Nanobody substitutions against Spiroplasma proline dipeptidase

The target was proline dipeptidase from Spiroplasma, possibly a single domain of it: MYIINKNEVFTSELVFKNSKFICFMSYVETQQDIINFLAKYKDKSATCNCYAYVIGKRRENIYKTDNGEIRNSAGRAILNNILNKELTNIIVLVIKYAGPVLLGFDSLQTIYGAITRKVIDLAPLTKISEYIKVGILFRPLNEIFVKELLSKYNIKITRRDFYRKNLLYTIIVNKTSNWTHELDALIVKGTIYSYKILR

The starting binder was this nanobody, numbered sequentially along its chain: QVQLQESGGGLVQAGGSLRLSCAASGRTSSIVSMGWFRQAPGKEREFVAAILWRGSFTNYADSVKGRFTISRDNAKNTVYLQMNSLKPEDTAVYYCAASVVLTLRGDFTYWGQGTQVTVSS

Here is the predicted structure of the unmutated complex.
Amino acid sequence: MYIINKNEVFTSELVFKNSKFICFMSYVETQQDIINFLAKYKDKSATCNCYAYVIGKRRENIYKTDNGEIRNSAGRAILNNILNKELTNIIVLVIKYAGPVLLGFDSLQTIYGAITRKVIDLAPLTKISEYIKVGILFRPLNEIFVKELLSKYNIKITRRDFYRKNLLYTIIVNKTSNWTHELDALIVKGTIYSYKILR
Amino acid sequence: QVQLQESGGGLVQAGGSLRLSCAASGRTSSIVSMGWFRQAPGKEREFVAAILWRGSFTNYADSVKGRFTISRDNAKNTVYLQMNSLKPEDTAVYYCAASVVLTLRGDFTYWGQGTQVTVSS
């Protein structure tokens, strides 16, 4: 999953048969962010204000609307381009100022897709890192060595506990990193006793 | 809080040209679009032109299309109105306006004090 820059609104434009389309794209986390974005960038005097958004690490909140266009001609095209780029926490609004020529379903679908791709191509994408908590259990004698190793990999220790005569570190690791291989090697060496994924 | 300052008004003969400027200051990051309106004596204020602050789209009143050009310089927080082929009926006080919501014609949020343009026969 990827996100765009949180502090920047991206824009693109297209003209087709004298109809003008302008696109705004922003990072969003909440329904309030969506409300604020639409209040700023929707134009009541425009022919159409079509948009889609995706929110969440698993894309659990998805919405699209044609809002004045032929059904499924705009919102679907916008949303599909968001999904195809593996984006989340994003809203894309396309505003149409209609010209004298009426546009058909296929033309609209193509235009809304193209302007959405155009605005997405302007934004640098950042991969979302997924972090998990892991508990590691070891003898106090090994604490200096364990700290040095965790520091070498830039791993944050969030909690230090005693359990019986042993130390228990809570660490934060990137779920997609090779951390299981490193911790398994430490168990074989006897540097740590065990580790457990925490929630 | 956006403050707007117009300049460049004056007296010009019919057929002549004039360039108006409007400098924005204060919370200029909130601006989405800027525009020009005008008010002749005894008439209501009327829309002249508008421009998106980020983008190329503009809108013009029918009476000025092809003669007037709106443009912007974001580095100077300034919008311009180039007025060519001026007519006596263009005589008015010209007002700069800025909006914190998207509009290319509707209600604008902030207004300047106005600058007089007089076109003589």

All structures and binding outcomes were computed with a model, not measured.

Design 1. With T109S swapped in, the binder was predicted to bind about as well as the starting design. Position 109, in CDR3, had no steady contact with the target as either threonine or serine, so removing the methyl group took nothing obvious from the interface. The starting design remained the incumbent.

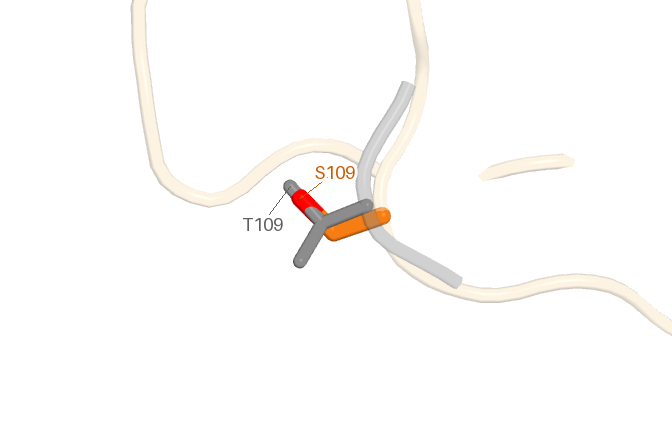
T109S, with no target residue near enough to draw; close-ups show the old side chain in gray, the new one in orange and target residues in blue. Throughout, dashed lines are the polar contacts of just the one model drawn; the text goes by what most predictions agree on, which may be fewer bonds.

Design 2. The binder carrying F57L underperformed the incumbent in predicted binding. In CDR2, F57 had lain against target E13, V15, K20, F21 and I22, mostly strand residues. The variant could not be placed reliably on the target, so its contacts were unknown. Leucine is hydrophobic too, but its shorter, branched side chain may have covered this broad patch less well than the ring. F57 was kept.

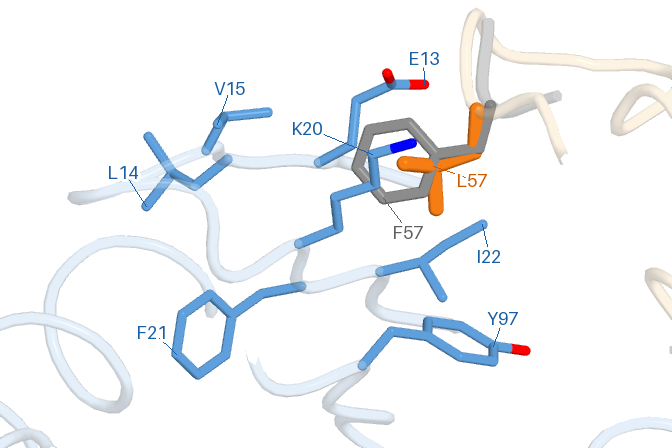
F57L with target E13, V15, K20, F21 and I22.

Design 3. F57M was examined next, and the prediction was little change in binding. M57 still rested on target E13, K20 and I22 and made a backbone hydrogen bond to E13, although the contacts with V15 and F21 were gone. An aromatic ring therefore seemed unnecessary here, and methionine's length and flexibility may have let it follow the surface where leucine could not. With no gain, the incumbent stood.

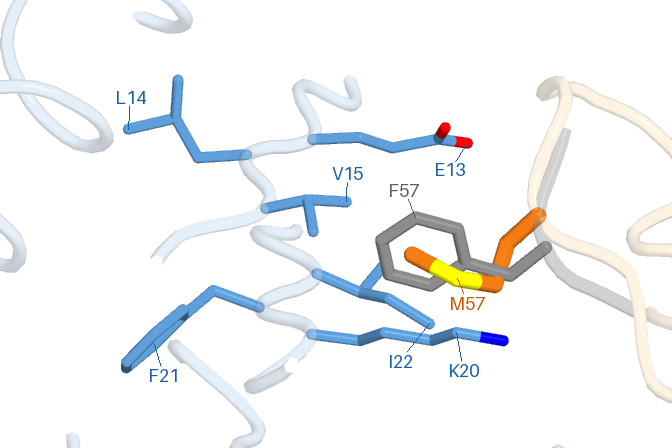
F57M with target E13, K20 and I22 among the surrounding residues.

Design 4. Predicted engagement of the target waned with L52N. The CDR2 leucine had sat against I22 on a target strand, and the asparagine variant had no dependable bound model. A polar amide is a poor partner for an isoleucine side chain, so the likely cost was the loss of a hydrophobic contact. The substitution was dropped.

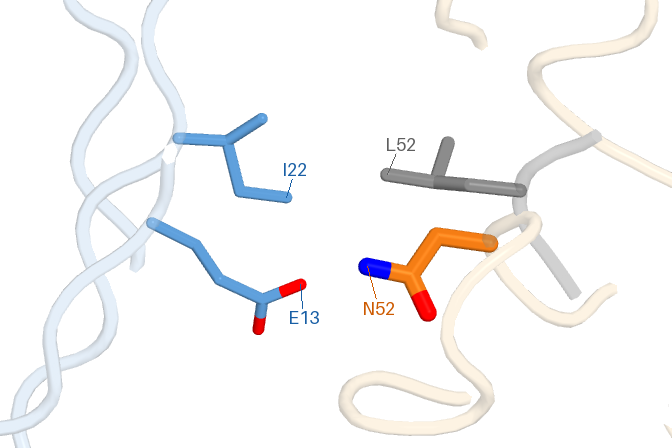
L52N with target E13 and I22.

Design 5. L104P was evaluated, and the computed verdict was a loss. L104, in CDR3, had leaned on the target's strand residue Y97, whereas the proline variant's placement was uncertain. Proline has less reach than leucine, lacks a backbone NH and restricts the loop's shape, and any of these could have mattered. The incumbent was unchanged.

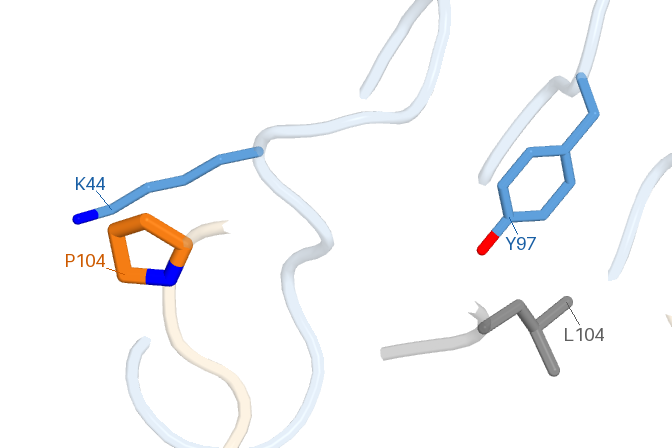
L104P, laid onto the earlier design's pose, with target K44 and Y97.

Design 6. Swapping in W53V+F57L gave a weaker predicted binder. Of these CDR2 residues, W53 had made no consistent target contact, while F57 had covered the patch around target E13, K20 and I22. No reliable binding mode emerged for the variant. F57L had already been unfavorable alone, so the result showed only that W53V did not rescue it. Neither substitution was retained.

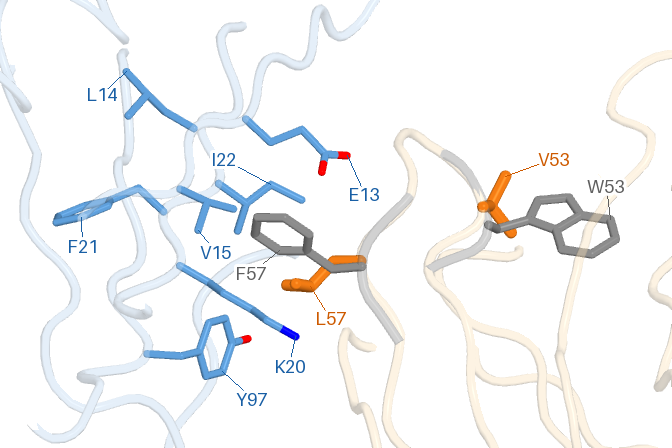
W53V+F57L with target E13, K20, F21, I22 and Y97.

Design 7. The binder carrying R54K+L102F was predicted to outperform the incumbent. In CDR3, L102 had contacted target F24, Y41 and D43 and formed a backbone-to-backbone hydrogen bond with K40. F102 kept all of these and also reached target I22 and I95, suggesting that the ring better filled a largely hydrophobic site between the strands and the helix. In CDR2, R54 had grazed target T11 and E13, and K54 grazed only T11. Elsewhere, binder L52 gained contact with target F24, and binder F57 lost target V15. The contacts pointed toward F102, but this comparison could not separate the two substitutions. Both entered the new incumbent.

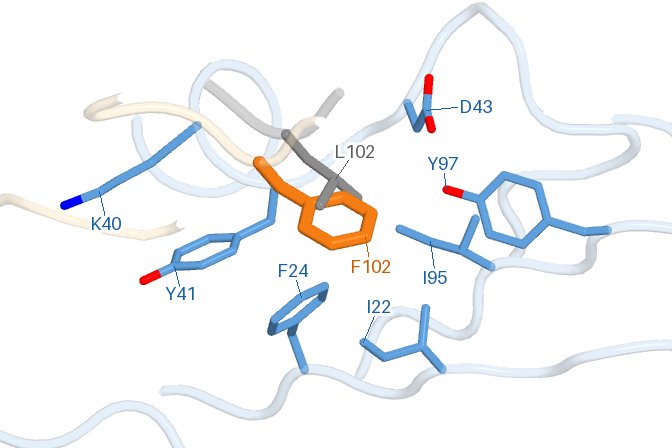
L102F with target I22, F24, K40, Y41, D43 and I95.

Design 8. R105G was tried on this background and was predicted to reduce binding. Neither the arginine nor the glycine held a steady target contact from this CDR3 position, so the contacts did not explain the loss. The incumbent kept R105.

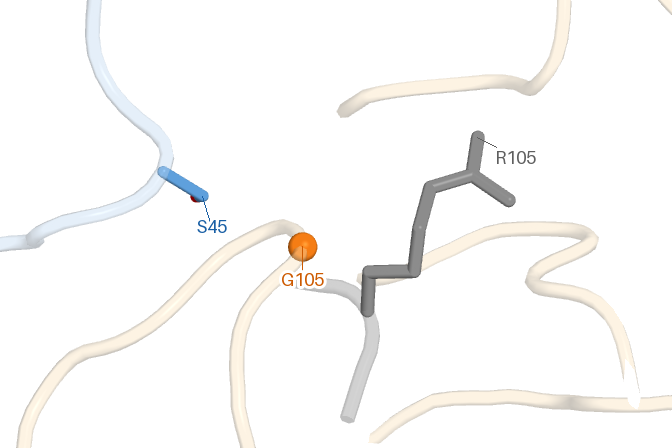
R105G with target S45.

Design 9. Modelled engagement of the target persisted essentially unchanged with V100E. The CDR3 valine had only brushed K40 on the target's helix, and the glutamate did the same. An acidic side chain near a lysine could in principle form a salt bridge, but none appeared. V100 stayed.

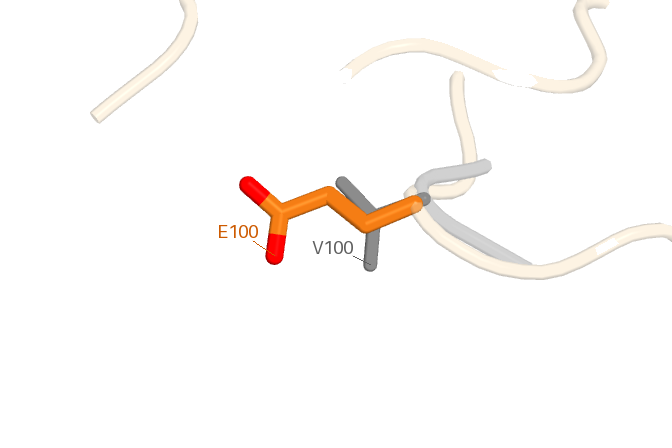
V100E, with no target residue near enough to draw.

Design 10. V101M was assessed, and the predicted verdict was a loss. Both side chains lay against target K40 from CDR3, so the contacts gave no clear reason. Possibly the compact, branched valine steadied the loop beside binder F102, while methionine added flexibility without finding another partner. The substitution was discarded.

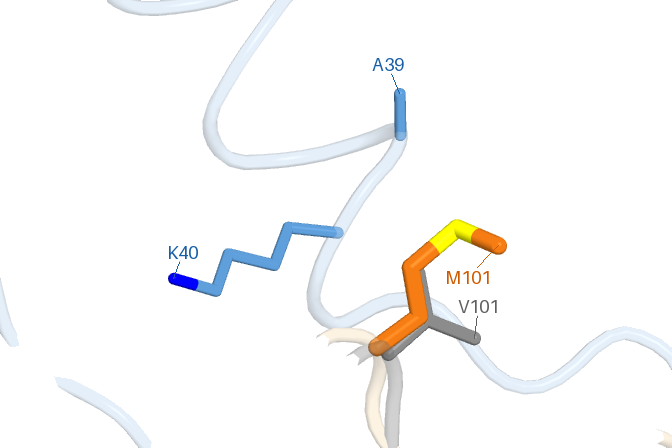
V101M with target A39 and K40.

Design 11. With S30T swapped in, expected binding stayed level with the incumbent's. This CDR1 position made only glancing contact with target K40 before and after. The added methyl group apparently found nothing to pack against at the edge of the interface, and S30 was kept.

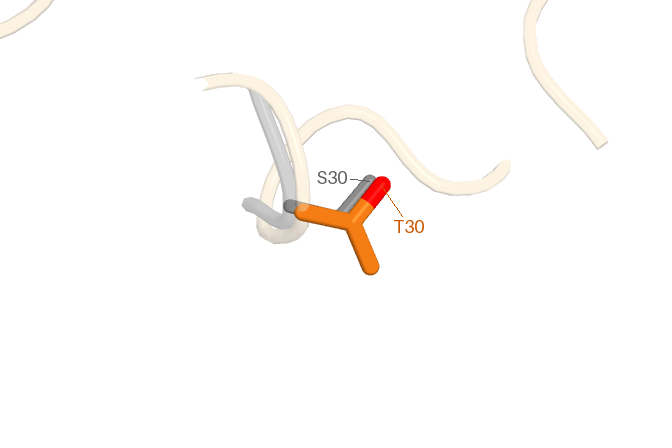
S30T, with no target residue near enough to draw.

Design 12. The binder carrying F57D+F102A fell far short of the incumbent in predicted binding. In the incumbent, F57 had contacted target E13, K20, I22 and Y97, and F102 had occupied the site lined by target I22, F24, Y41, D43 and I95. The variant could not be positioned with confidence. Alanine would leave most of that site empty, and aspartate would bring a negative charge near target E13 and a nonpolar surface. Either could have contributed, and the pair was rejected.

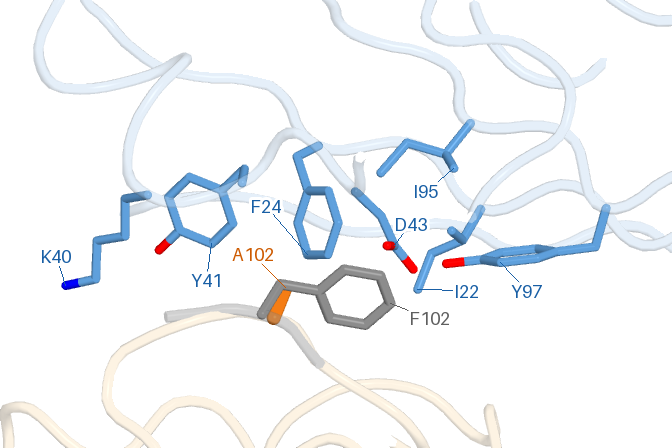
F102A, laid onto the earlier design's pose, with target I22, F24, K40, Y41, D43 and I95.

Design 13. F57H+F102V was examined, and the prediction was a large reduction in binding. The same two phenylalanines were replaced, and again no trustworthy bound model resulted. Histidine retains a ring but is smaller and more polar, while valine remains hydrophobic but has much less reach. The result was consistent with a need for large nonpolar side chains, without showing which position mattered more. Both phenylalanines stayed.

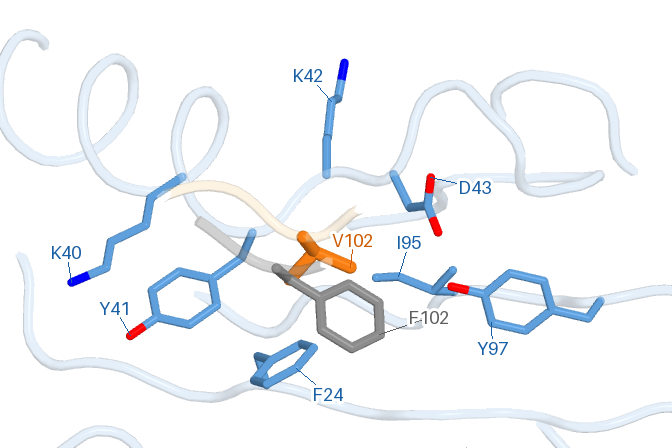
F102V with target F24, K40, Y41, D43 and I95.

Design 14. Predicted engagement of the target strengthened with L104M. Like the leucine, M104 lay against target Y97, and it added a backbone hydrogen bond to D43 in a target loop. Because that bond came from the main chain, the side chain's role was probably indirect: flexible methionine may have maintained the Y97 contact while letting CDR3 settle toward D43. Proline's rigid backbone would have been poorly suited to such an adjustment. This design became the incumbent.

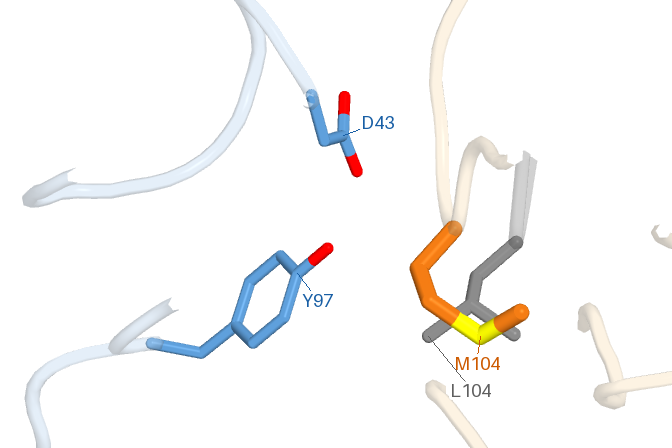
L104M with target D43 and Y97.

Design 15. R105G was evaluated again, now beside M104, and the computed verdict was a gain. R105 had skimmed target S45, and G105 skimmed D43 and S45. The larger changes were in neighboring binder residues: T103 gained a hydrogen bond to target D43, G106 a backbone hydrogen bond to target S45, and D107 a salt bridge with target K44. Binder L52 lost its packing against target F24. Only L104M distinguished this background from that of design 8, so the benefit depended on M104. Glycine's small size and backbone freedom may have helped only once CDR3 was already drawn toward the target loop. G105 was carried into the new incumbent.

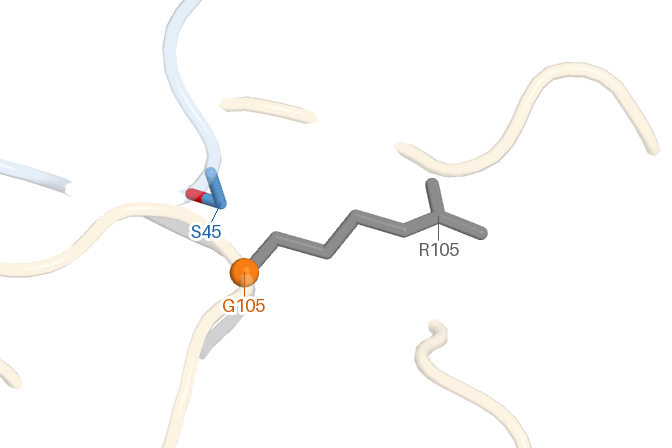
R105G with target S45.

Design 16. Swapping V100E into the revised CDR3 left predicted binding about the same. As before, both valine and glutamate made only marginal contact with target K40. The salt bridge between binder D107 and target K44 disappeared without an evident penalty, suggesting that it had contributed little. The incumbent stood.

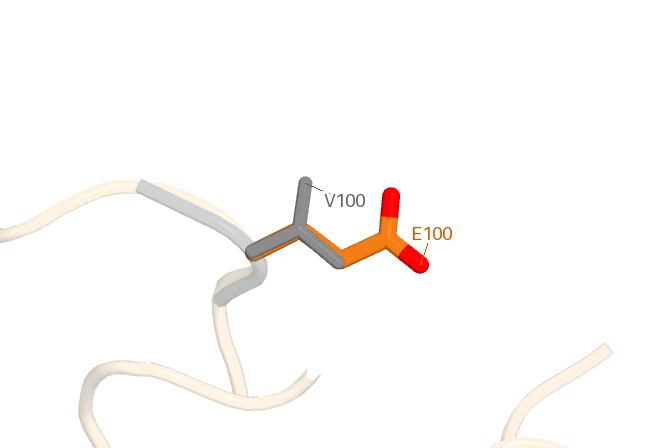
V100E, with no target residue close enough to be shown.

Design 17. The binder carrying L52F surpassed the incumbent in predicted binding. By this stage L52 only grazed target T11, I22 and F24, whereas F52 packed against all three. The larger ring probably closed a gap between CDR2 and the target's strands. Together with the loss on L52N, this suggested that the position favored hydrophobic bulk. F52 joined the incumbent.

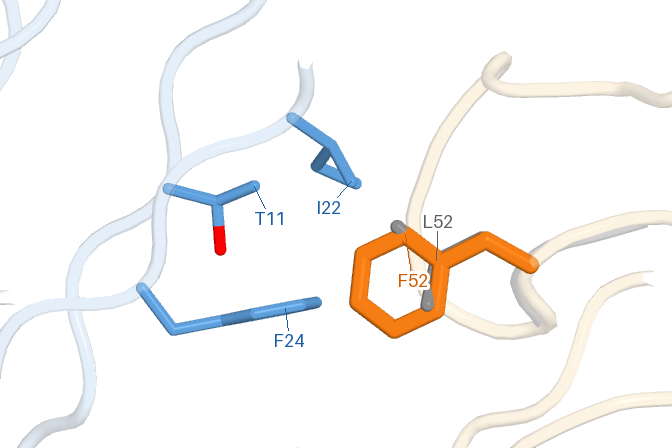
L52F with target T11, I22 and F24.

Design 18. The reversion F102L was examined, and it was predicted to reduce binding sharply. Leucine preserved the contacts with target F24, Y41 and D43 and the backbone hydrogen bond with K40, but no longer reached I22 or I95. Binder F57 also lost target F21, and binder T103 lost its hydrogen bond to target D43. New contacts, from binder V32 to target Y41 and from the binder S56 backbone to target E13, did not compensate. This single substitution isolated the value of F102 in this background, where its ring appeared both to fill the site and to help position the rest of CDR3. F102 was retained.

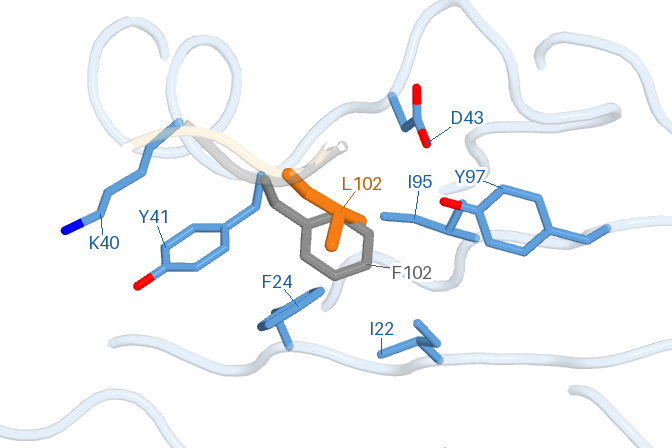
F102L with target I22, F24, K40, Y41, D43 and I95.

The best design overall was design 17, which carried L52F+R54K+L102F+L104M+R105G and was predicted to bind far better than the start, with a confidently modelled interface: QVQLQESGGGLVQAGGSLRLSCAASGRTSSIVSMGWFRQAPGKEREFVAAIFWKGSFTNYADSVKGRFTISRDNAKNTVYLQMNSLKPEDTAVYYCAASVVFTMGGDFTYWGQGTQVTVSS

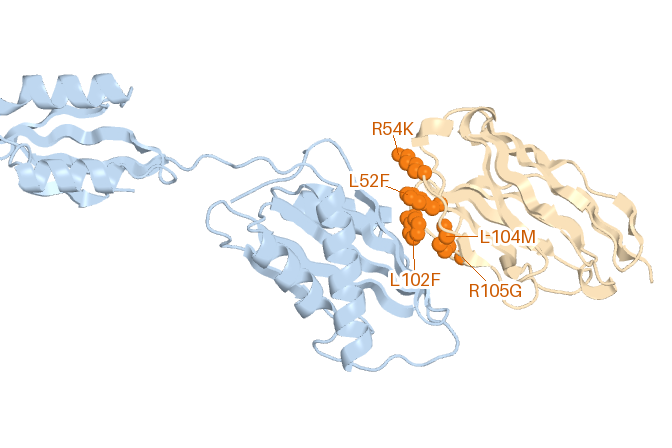
The final complex, with the target in pale blue, the binder in pale orange and the side chains that differ from the start as orange spheres.

Against this target, the predictions favored large hydrophobic side chains gathered around target I22. Binder F102 had the clearest support, spanning target I22, F24, Y41, D43 and I95 while its backbone bonded to K40. Phenylalanine was also preferred at binder position 52, against target T11, I22 and F24. Binder position 57 accepted phenylalanine or, in the starting background, methionine across target E13, K20 and I22. In the final model, the backbones of binder F57 and T58 also bonded to target E13 and K20, respectively.

Along the target's helix and adjoining loop, the predictions favored compact V101 against target K40, flexible M104 against target Y97, and G105 only in the company of M104. That CDR3 arrangement supported hydrogen bonds from binder T103 and M104 to target D43 and from binder G106 to target S45. The substitutions tried at binder positions 30, 100 and 109 made little difference, and R54K was never tested alone. The choices to avoid, on these predictions, were asparagine at binder position 52, leucine at 57, methionine at 101, proline at 104 and, above all, shrinking F102, whether alone or together with a polar replacement for F57.